# Nanobody variants against a bacterial Sel1 repeat family protein

The target is a bacterial Sel1 repeat family protein: MNLQEFKNRLAANNPPQDIPLPLQALWYEAKGDWDQAHHLAQSAGDAAGAWVHAYLHRKEGDLSNAAYWYSRAGKTVSQLPLKAEWEEITQALLQQQS

Starting nanobody, numbered sequentially along the chain: EVQLLESGGGEVQPGGSLRLSCAASGFTLSTYVMSWYRQAPGKQREWVSIILGSGSTYYAESVKGRFTISRDNAKNTLYLQMSSLRAEDTAVYYCARREYIYTSSFGIIEKIYWGQGTLVTVKP

Backbone model:
């Protein structure tokens, strides 16, 4: 699945069933369900989940918690606008599946 | 070998315009996230603009409405059109390619390839 196909699936009522939890989290966040996105990112238990988790806390303005999760993902805190980071994470994680 | 070669810098009066170019070789520019950064004397390098693989563009608040990032895939070249230049825009401008490396043990590593930089000076 490429980025355009993933964005097209935002029109559906449910995320693709066979993608990793961090990508499902990004799907829910784009649909406006921050709480479900947070739950799925936290449940993933890996660096991709940590990156999405960091993004979610940055979006809500909890910068100290965001910094913790960026560190868990092996990254520094993002300087990008939130929409740009969402797309960046989504594309990076979709490339991982290939 | 990945190479990024910036050009188009120079001196300009306040309110003036410049177009920076970044010629890429060793890779296809359109398949990567590309960005511009700048570094003023005595300051940390700061992000200016980004163009994503989708073609979506984003800008730092300090340059929004004045700068435009674009690319020409046939020429494998990234551009930064700068207008309404101000003294605070004086800096060395860098082209950058961003890439992510996954490791199963250590997560996601961000790698940035930098150009040599081109100096933009906005005269008082």
């Amino acid at each position: 699945m490429n980025l355009q196909e993933f964005k097209n699936r935002l029109a559906a009522n449910n995320p693709p069933q066979d993608i990793p939890l961090p990508l499902q989290a990004l799907w829910y966040e784009a649909k406006g369900d921050w709480d479900q996105a947070h739950h799925l990112a936290q449940s993933a238990g890996d660096a991709a989940g940590a990156w999405v988790h960091a993004y979610l806390h940055r979006k809500e303005g909890d910068l100290s918690n965001a910094a913790y999760w960026y560190s868990r993902a092996g990254k520094t805190v993002s300087q990008l606008p939130l929409k740009a980071e969402w797309e960046e994470i989504t594309q990076a994680l979709l490339q991982q599946q290939s | 070998e990945v190479q990024l070669l910036e050009s188009g810098g120079g001196e300009v009066q306040p309110g003036g315009s410049l177009r920076l170019s970044c010629a890429a070789s060793g890779f296809t520019l359109s398949t990567y996230v590309m960005s511009w950064y700048r570094q003023a004397p005595g300051k940390q390098r700061e992000w200016v603009s980004i163009i994503l693989g989708s073609g979506s563009t984003y800008y730092a608040e300090s340059v929004k409405g004045r700068f435009t990032i674009s690319r020409d895939n046939a020429k494998n070249t990234l551009y930064l059109q700068m207008s309404s230049l101000r003294a605070e825009d004086t800096a060395v401008y860098y082209c950058a390619r961003r890439e992510y490396i996954y490791t199963s043990s250590f997560g996601i590593i961000e790698k940035i390839y930098w150009g040599q930089g081109t100096l933009v000076t906005v005269k008082p």

Every structure here is a model, and every binding outcome is a prediction drawn from the modeled interface rather than a measurement.

## Step 1

Changing the binder's L to R at position 52 (CDR2) and Y to R at position 102 (CDR3) is predicted to be severely damaging, so the starting design stays. L52 originally rests against target E87, while Y102 touches target A92 and Q96 and hydrogen-bonds to the A92 backbone. The variant cannot be placed reliably on the target. Long, charged side chains may fit these packing sites poorly, but neither change is tested alone.

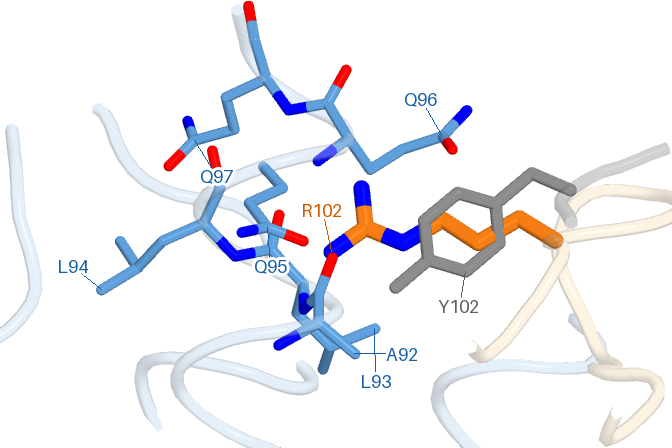
Y to R at position 102, laid onto the earlier pose, with the old side chain gray, the new one orange and target residues A92 to Q97 blue. These views use one predicted model apiece and draw its polar contacts as dashes; the text counts only contacts that most of the models share.

## Step 2

S to K at position 54, in CDR2, is predicted to be tolerated, with no gain over the start, and is not kept. The serine's hydrogen bond to target E87 gives way to a glancing contact with target Q91, suggesting that this bond is dispensable.

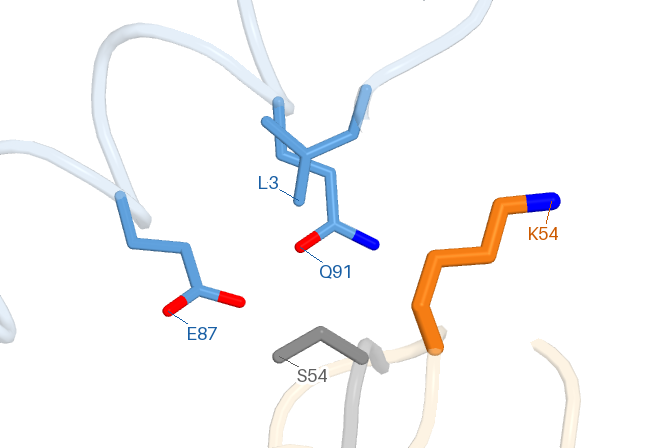
S to K at position 54, near target L3, E87 and Q91.

## Step 3

With Y to H at position 102, the nanobody is expected to bind about as well as the start, which remains the best design so far. Histidine still meets target Q96 but loses both the packing and the hydrogen bond with target A92. Those tyrosine contacts apparently bring little net benefit.

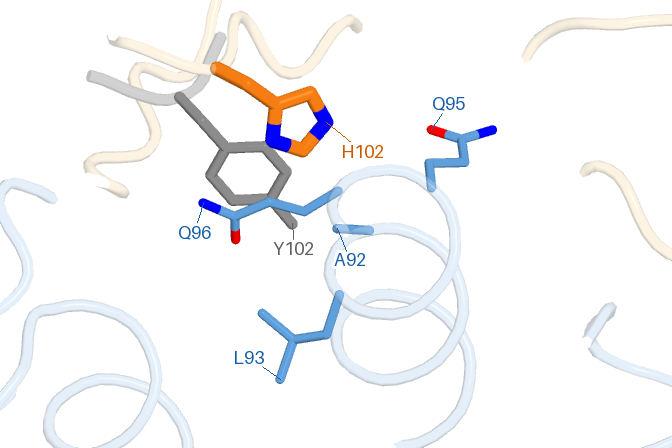
Y to H at position 102, beside target A92, L93, Q95 and Q96.

## Step 4

The pairing of V to S at position 33 (CDR1) with Y to F at position 102 is computed to be highly favorable, and both changes carry forward. V33 has no lasting contact, whereas S33 hydrogen-bonds to target E88. F102 gives up the tyrosine's hydrogen bond but reaches target A48, W51 and L93 as well as A92 and Q96. Without a hydroxyl to satisfy, the ring plausibly settles better into this largely nonpolar patch. The gain belongs to the pair, and comes despite lost links from binder S56 and R98 to target E87 and E88.

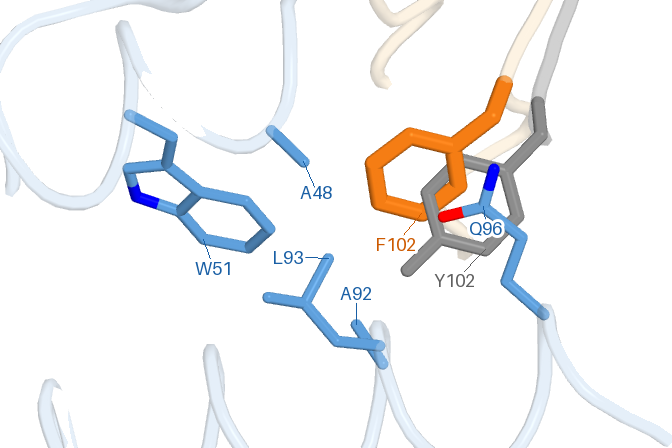
Y to F at position 102, among target A48, W51, A92, L93 and Q96.

## Step 5

F to T at position 102 is expected to give a weaker binder than the best design so far, so phenylalanine stays. Threonine touches and hydrogen-bonds to target Q96 but no longer reaches A48, W51, A92 or L93. Because this change comes alone, it suggests that broad nonpolar packing is worth more here than an added polar bond.

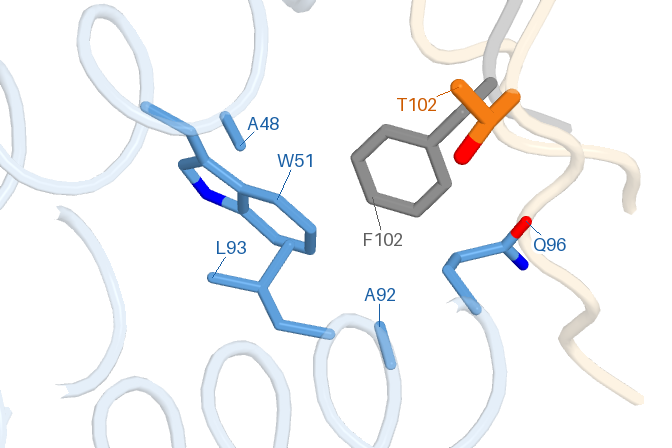
F to T at position 102, with target A48, W51, A92, L93 and Q96.

## Step 6

Two CDR3 changes, Y to W at position 100 and E to T at position 110, are computed to be unfavorable and are dropped. Y100 lies against target W51, K75 and A92 and hydrogen-bonds to E88; tryptophan instead leans on E88, A92 and Q95. T110 trades a salt bridge with target K75 for a hydrogen bond and loses the bonds to target T76. Binder F102 also leaves target A48 and W51. The larger ring may disturb its neighbors, though the two changes cannot be separated.

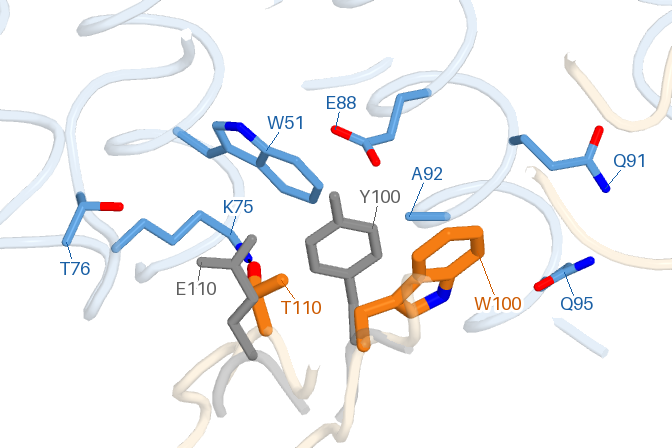
Y to W at position 100 and E to T at position 110, near target W51, K75, T76, E88 and A92.

## Step 7

L to F at position 52 is predicted to be advantageous and joins the best design so far. Phenylalanine keeps leucine's contacts with target A84, E87 and E88 and adds L3. Nearby, binder S54 meets target L3 and binder S56 hydrogen-bonds to target K7 and E87, although binder E110 loses its salt bridge. The broad ring probably covers the alanine and the glutamates' carbon chains more fully.

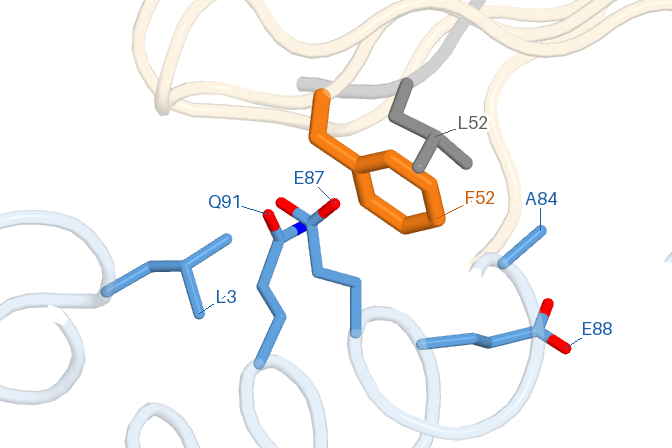
L to F at position 52, beside target L3, A84, E87, E88 and Q91.

## Step 8

A variant with Y to G at position 100 and G to D at position 107, both in CDR3, is expected to be a much weaker binder and is set aside. Glycine loses the ring's contacts with target W51, E88 and A92, and binder F102 also parts from W51. D107 only grazes target A47. The missing ring is the likelier cause, but an aspartate replacing a flexible glycine could also strain the loop.

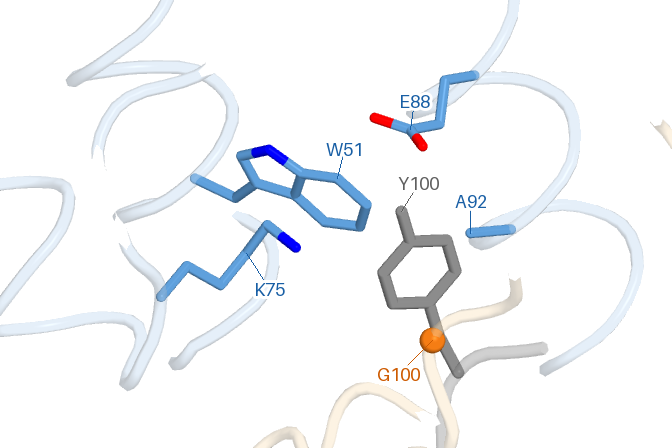
Y to G at position 100, with target W51, K75, E88 and A92.

## Step 9

Together, F to H at position 52 and S to N at position 105 (CDR3) are predicted to be damaging, and neither is kept. Histidine stays against target A84, E87 and E88 and adds hydrogen bonds to A84 and E88. However, contact with target L3 disappears, as does the salt bridge from binder R98 to target E88. Position 105 has no lasting contact in either form. The new bonds may not repay the cost of taking a polar ring out of water.

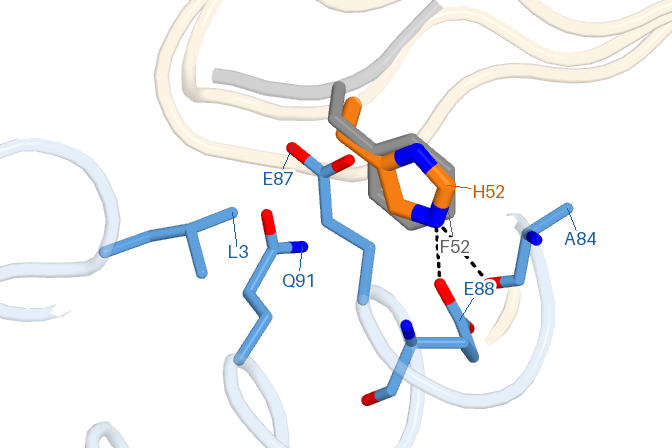
F to H at position 52, near target L3, A84, E87, E88 and Q91.

## Step 10

T to K at position 31, in CDR1, is computed to be neutral and is not adopted. A faint contact with target Q95 becomes a hydrogen bond from the binder's backbone, while binder F52 loses target L3 and binder R98 loses its salt bridge. The lysine side chain finds no partner, which may be why it adds nothing.

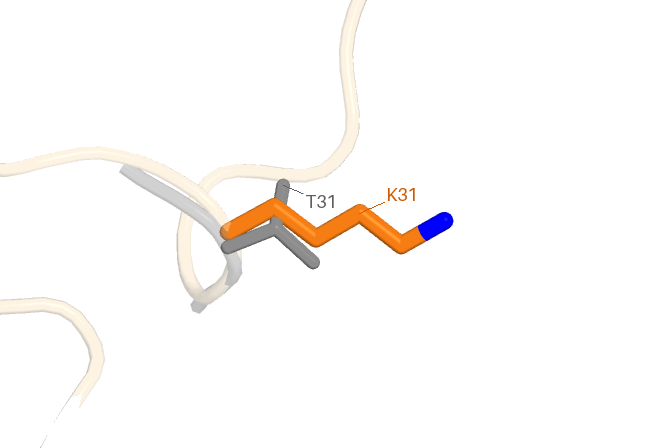
T to K at position 31, with no target residue close enough to draw.

## Step 11

Combining Y to F at position 100 with G to T at position 107 is predicted to be tolerated, leaving the best design so far unchanged. Phenylalanine preserves the packing against target W51, E88 and A92 without the hydrogen bond to E88. T107, like glycine, only brushes target A47 and A73. The ring at position 100 thus seems to matter more than its hydroxyl.

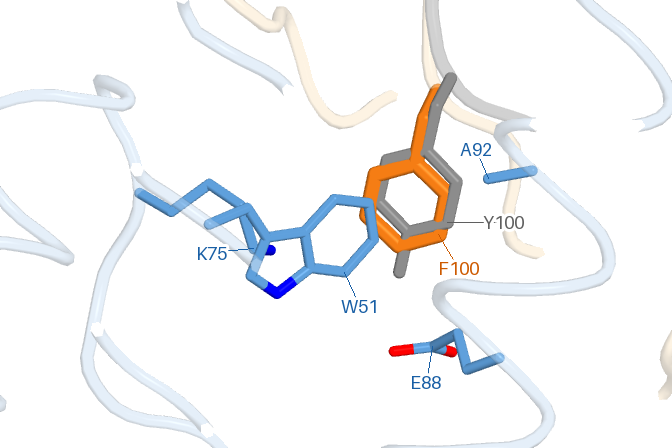
Y to F at position 100, beside target W51, K75, E88 and A92.

## Step 12

S to Q at position 33 with F to T at position 102 is computed to be unfavorable, and both are discarded. S33 by now only skims target Q91, whereas glutamine lies against target E88 and bonds to its backbone. T102 is left with just a hydrogen bond to target Q96. As in step 5, lost nonpolar packing is the probable cause, and Q33 does not make up for it.

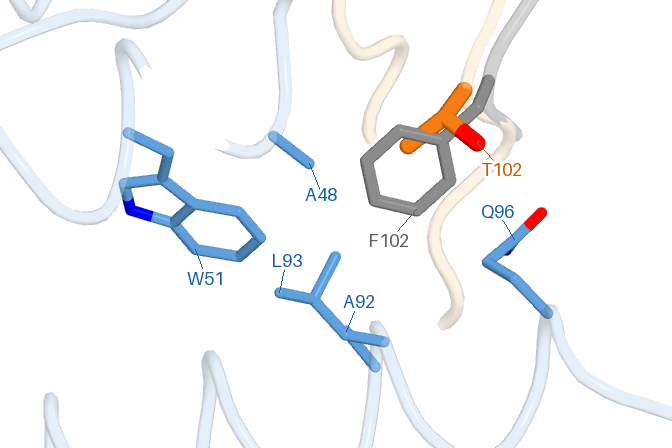
F to T at position 102, among target A48, W51, A92, L93 and Q96.

## Step 13

After I to M at position 108, in CDR3, the nanobody is expected to be a comparable binder, and isoleucine is retained. I108 contacts target A47, W51 and K75, and its backbone hydrogen-bonds to that of target A73. Methionine lacks this bond but lies against W51, A73 and K75. Either hydrophobic side chain appears able to cover this surface.

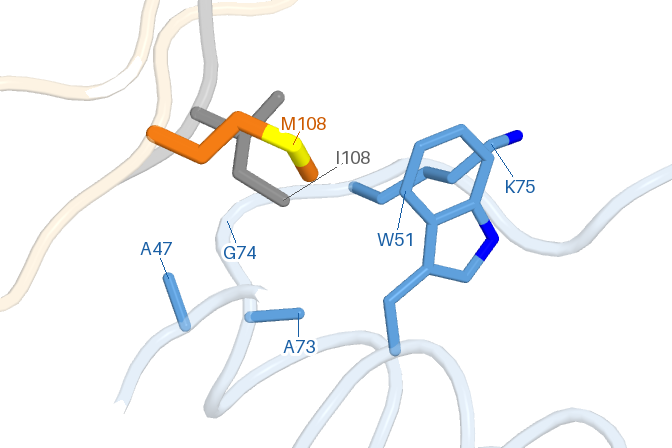
I to M at position 108, near target A47, W51, A73, G74 and K75.

## Step 14

I to T at position 112, late in CDR3, is computed to make little difference and does not carry forward. Neither residue holds a contact with the target, which fits the result. Binder E110 regains its salt bridge with target K75, to no evident benefit.

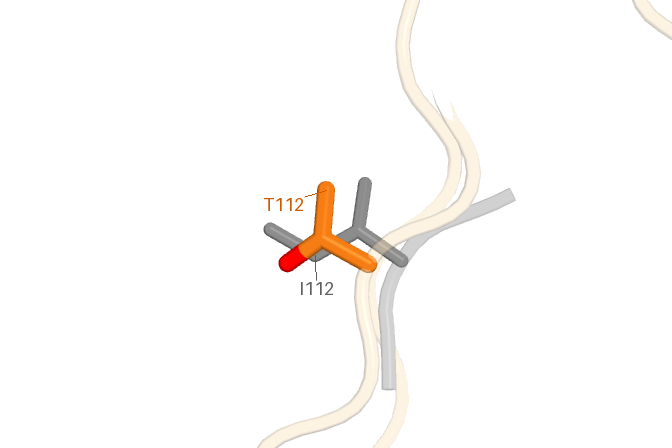
I to T at position 112, with no target residue near enough to show.

## Step 15

With G to S at position 53 (CDR2) and Y to F at position 100, the variant is expected to be a stronger binder and becomes the best design so far. Serine turns a marginal contact with target Q91 into a hydrogen bond. F100 again keeps the packing against target W51, E88 and A92 while losing the bond to E88. Since phenylalanine brings no gain in step 11, S53 is the likelier contributor, although it is never tested alone.

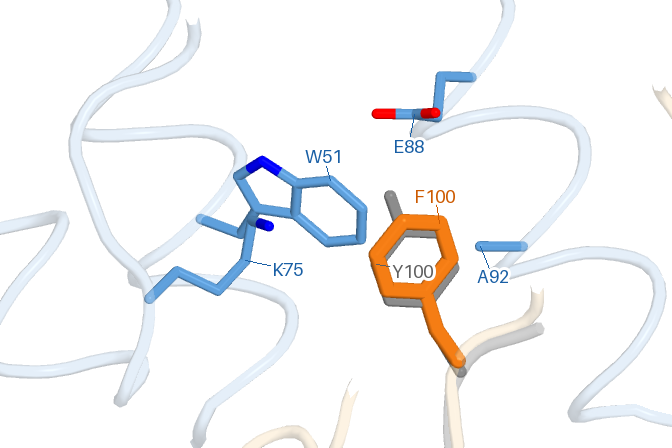
Y to F at position 100, with target W51, K75, E88 and A92.

## Step 16

F to H at position 52 plus R to Y at position 98 (CDR3) is computed to be strongly unfavorable and is rejected. Beforehand, F52 covers target A84, E87 and E88, and R98 forms a salt bridge with E88 while sitting near the like charge of target K75. The variant has no dependable binding arrangement, so its contacts cannot be read. Replacing two partners of E88 at once may be responsible.

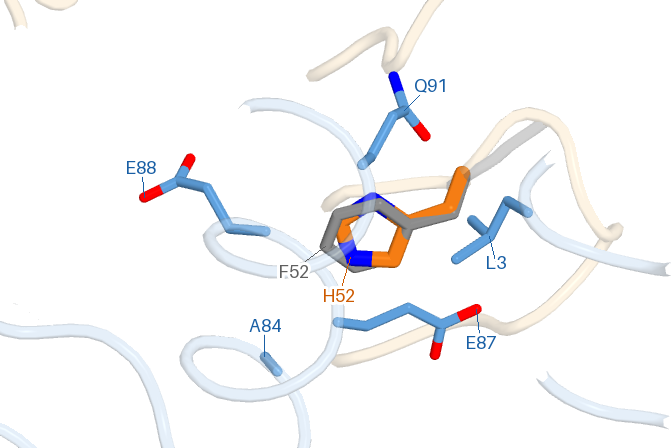
F to H at position 52, laid onto the earlier pose beside target L3, A84, E87, E88 and Q91.

## Step 17

S to L at position 33 and Y to G at position 58 (CDR2) are predicted to be tolerated as a pair, but are not adopted. Y58 rests against target K83 and A84 and hydrogen-bonds to E87, whereas glycine hardly reaches A84. Meanwhile, L33 gains packing against target E88 and Q91. Either Y58 contributes little or the leucine offsets its loss.

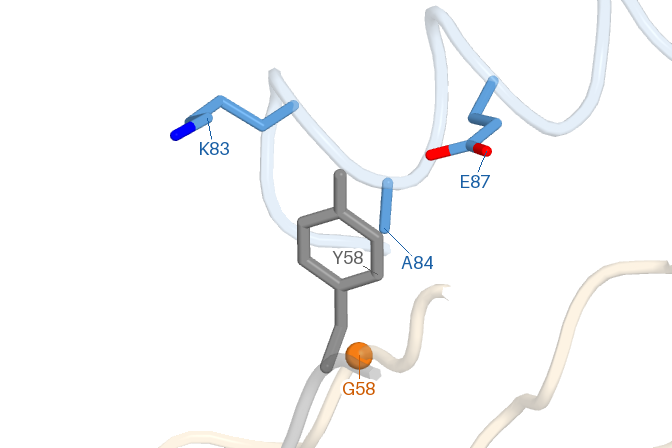
Y to G at position 58, near target K83, A84 and E87.

## Step 18

In CDR1, Y to D at position 32 with S to G at position 33 is computed to be neutral, so the best design so far stands. D32 hydrogen-bonds to target Q95, which tyrosine only grazes, and position 33 keeps its slight contact with target Q91. The serine side chain does not appear essential in this setting.

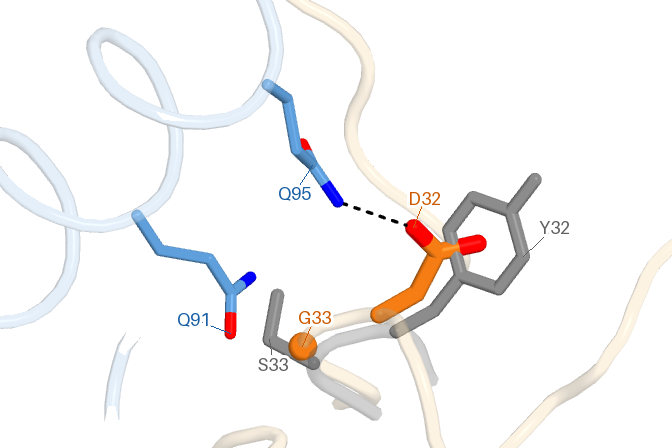
Y to D at position 32 and S to G at position 33, beside target Q91 and Q95.

## Step 19

G to Y at position 107 is predicted to be tolerated without benefit, and glycine stays. Despite its size, tyrosine makes only the same light contact with target A47 and A73, suggesting that this position sits at the rim of the interface.

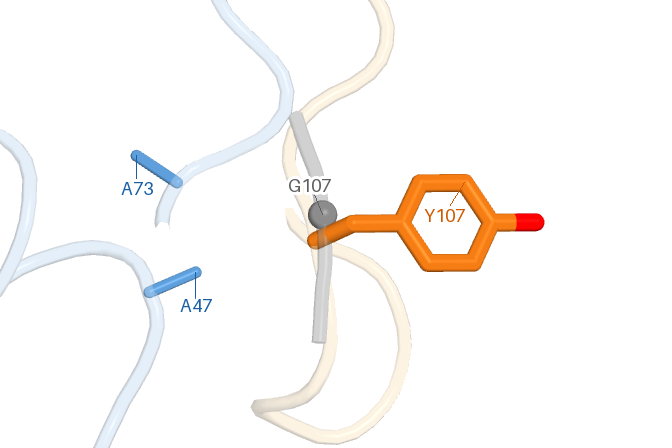
G to Y at position 107, near target A47 and A73.

## The best design and what the target favors

The best design overall comes from step 15: EVQLLESGGGEVQPGGSLRLSCAASGFTLSTYSMSWYRQAPGKQREWVSIIFSSGSTYYAESVKGRFTISRDNAKNTLYLQMSSLRAEDTAVYYCARREFIFTSSFGIIEKIYWGQGTLVTVKP

It carries V to S at position 33, L to F at position 52, G to S at position 53, and Y to F at positions 100 and 102. Its interface is modeled with confidence, and it is expected to be a much stronger binder than the start.

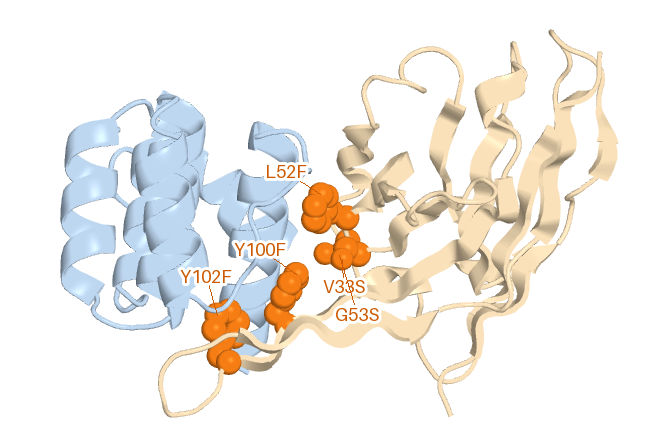
The final complex, with the target pale blue, the binder pale orange and side chains that differ from the start as orange spheres.

The predictions favor nonpolar CDR3 side chains around target W51 and A92. Phenylalanine is the preferred residue tried at binder position 102, where it also reaches target A48, L93 and Q96. Binder position 100 suits phenylalanine or tyrosine, and position 108 accepts isoleucine or methionine.

Along the target helix bearing A84, E87, E88 and Q91, they favor phenylalanine at binder position 52, with small polar neighbors such as S53 bonding to Q91. Binder R98 pairs with target E88 and seems worth keeping, though it is never changed alone. The binder's framework W47 rests on target L80 and P81 but is untested. Binder positions 31, 32, 33, 54, 107 and 112 each accept some substitution.

The predictions argue against threonine at position 102 and, from paired changes only, against arginine at 52 or 102, histidine at 52, and glycine or tryptophan at 100. At these central positions, they favor keeping a well-fitted aromatic ring over trading its nonpolar packing for extra hydrogen bonds.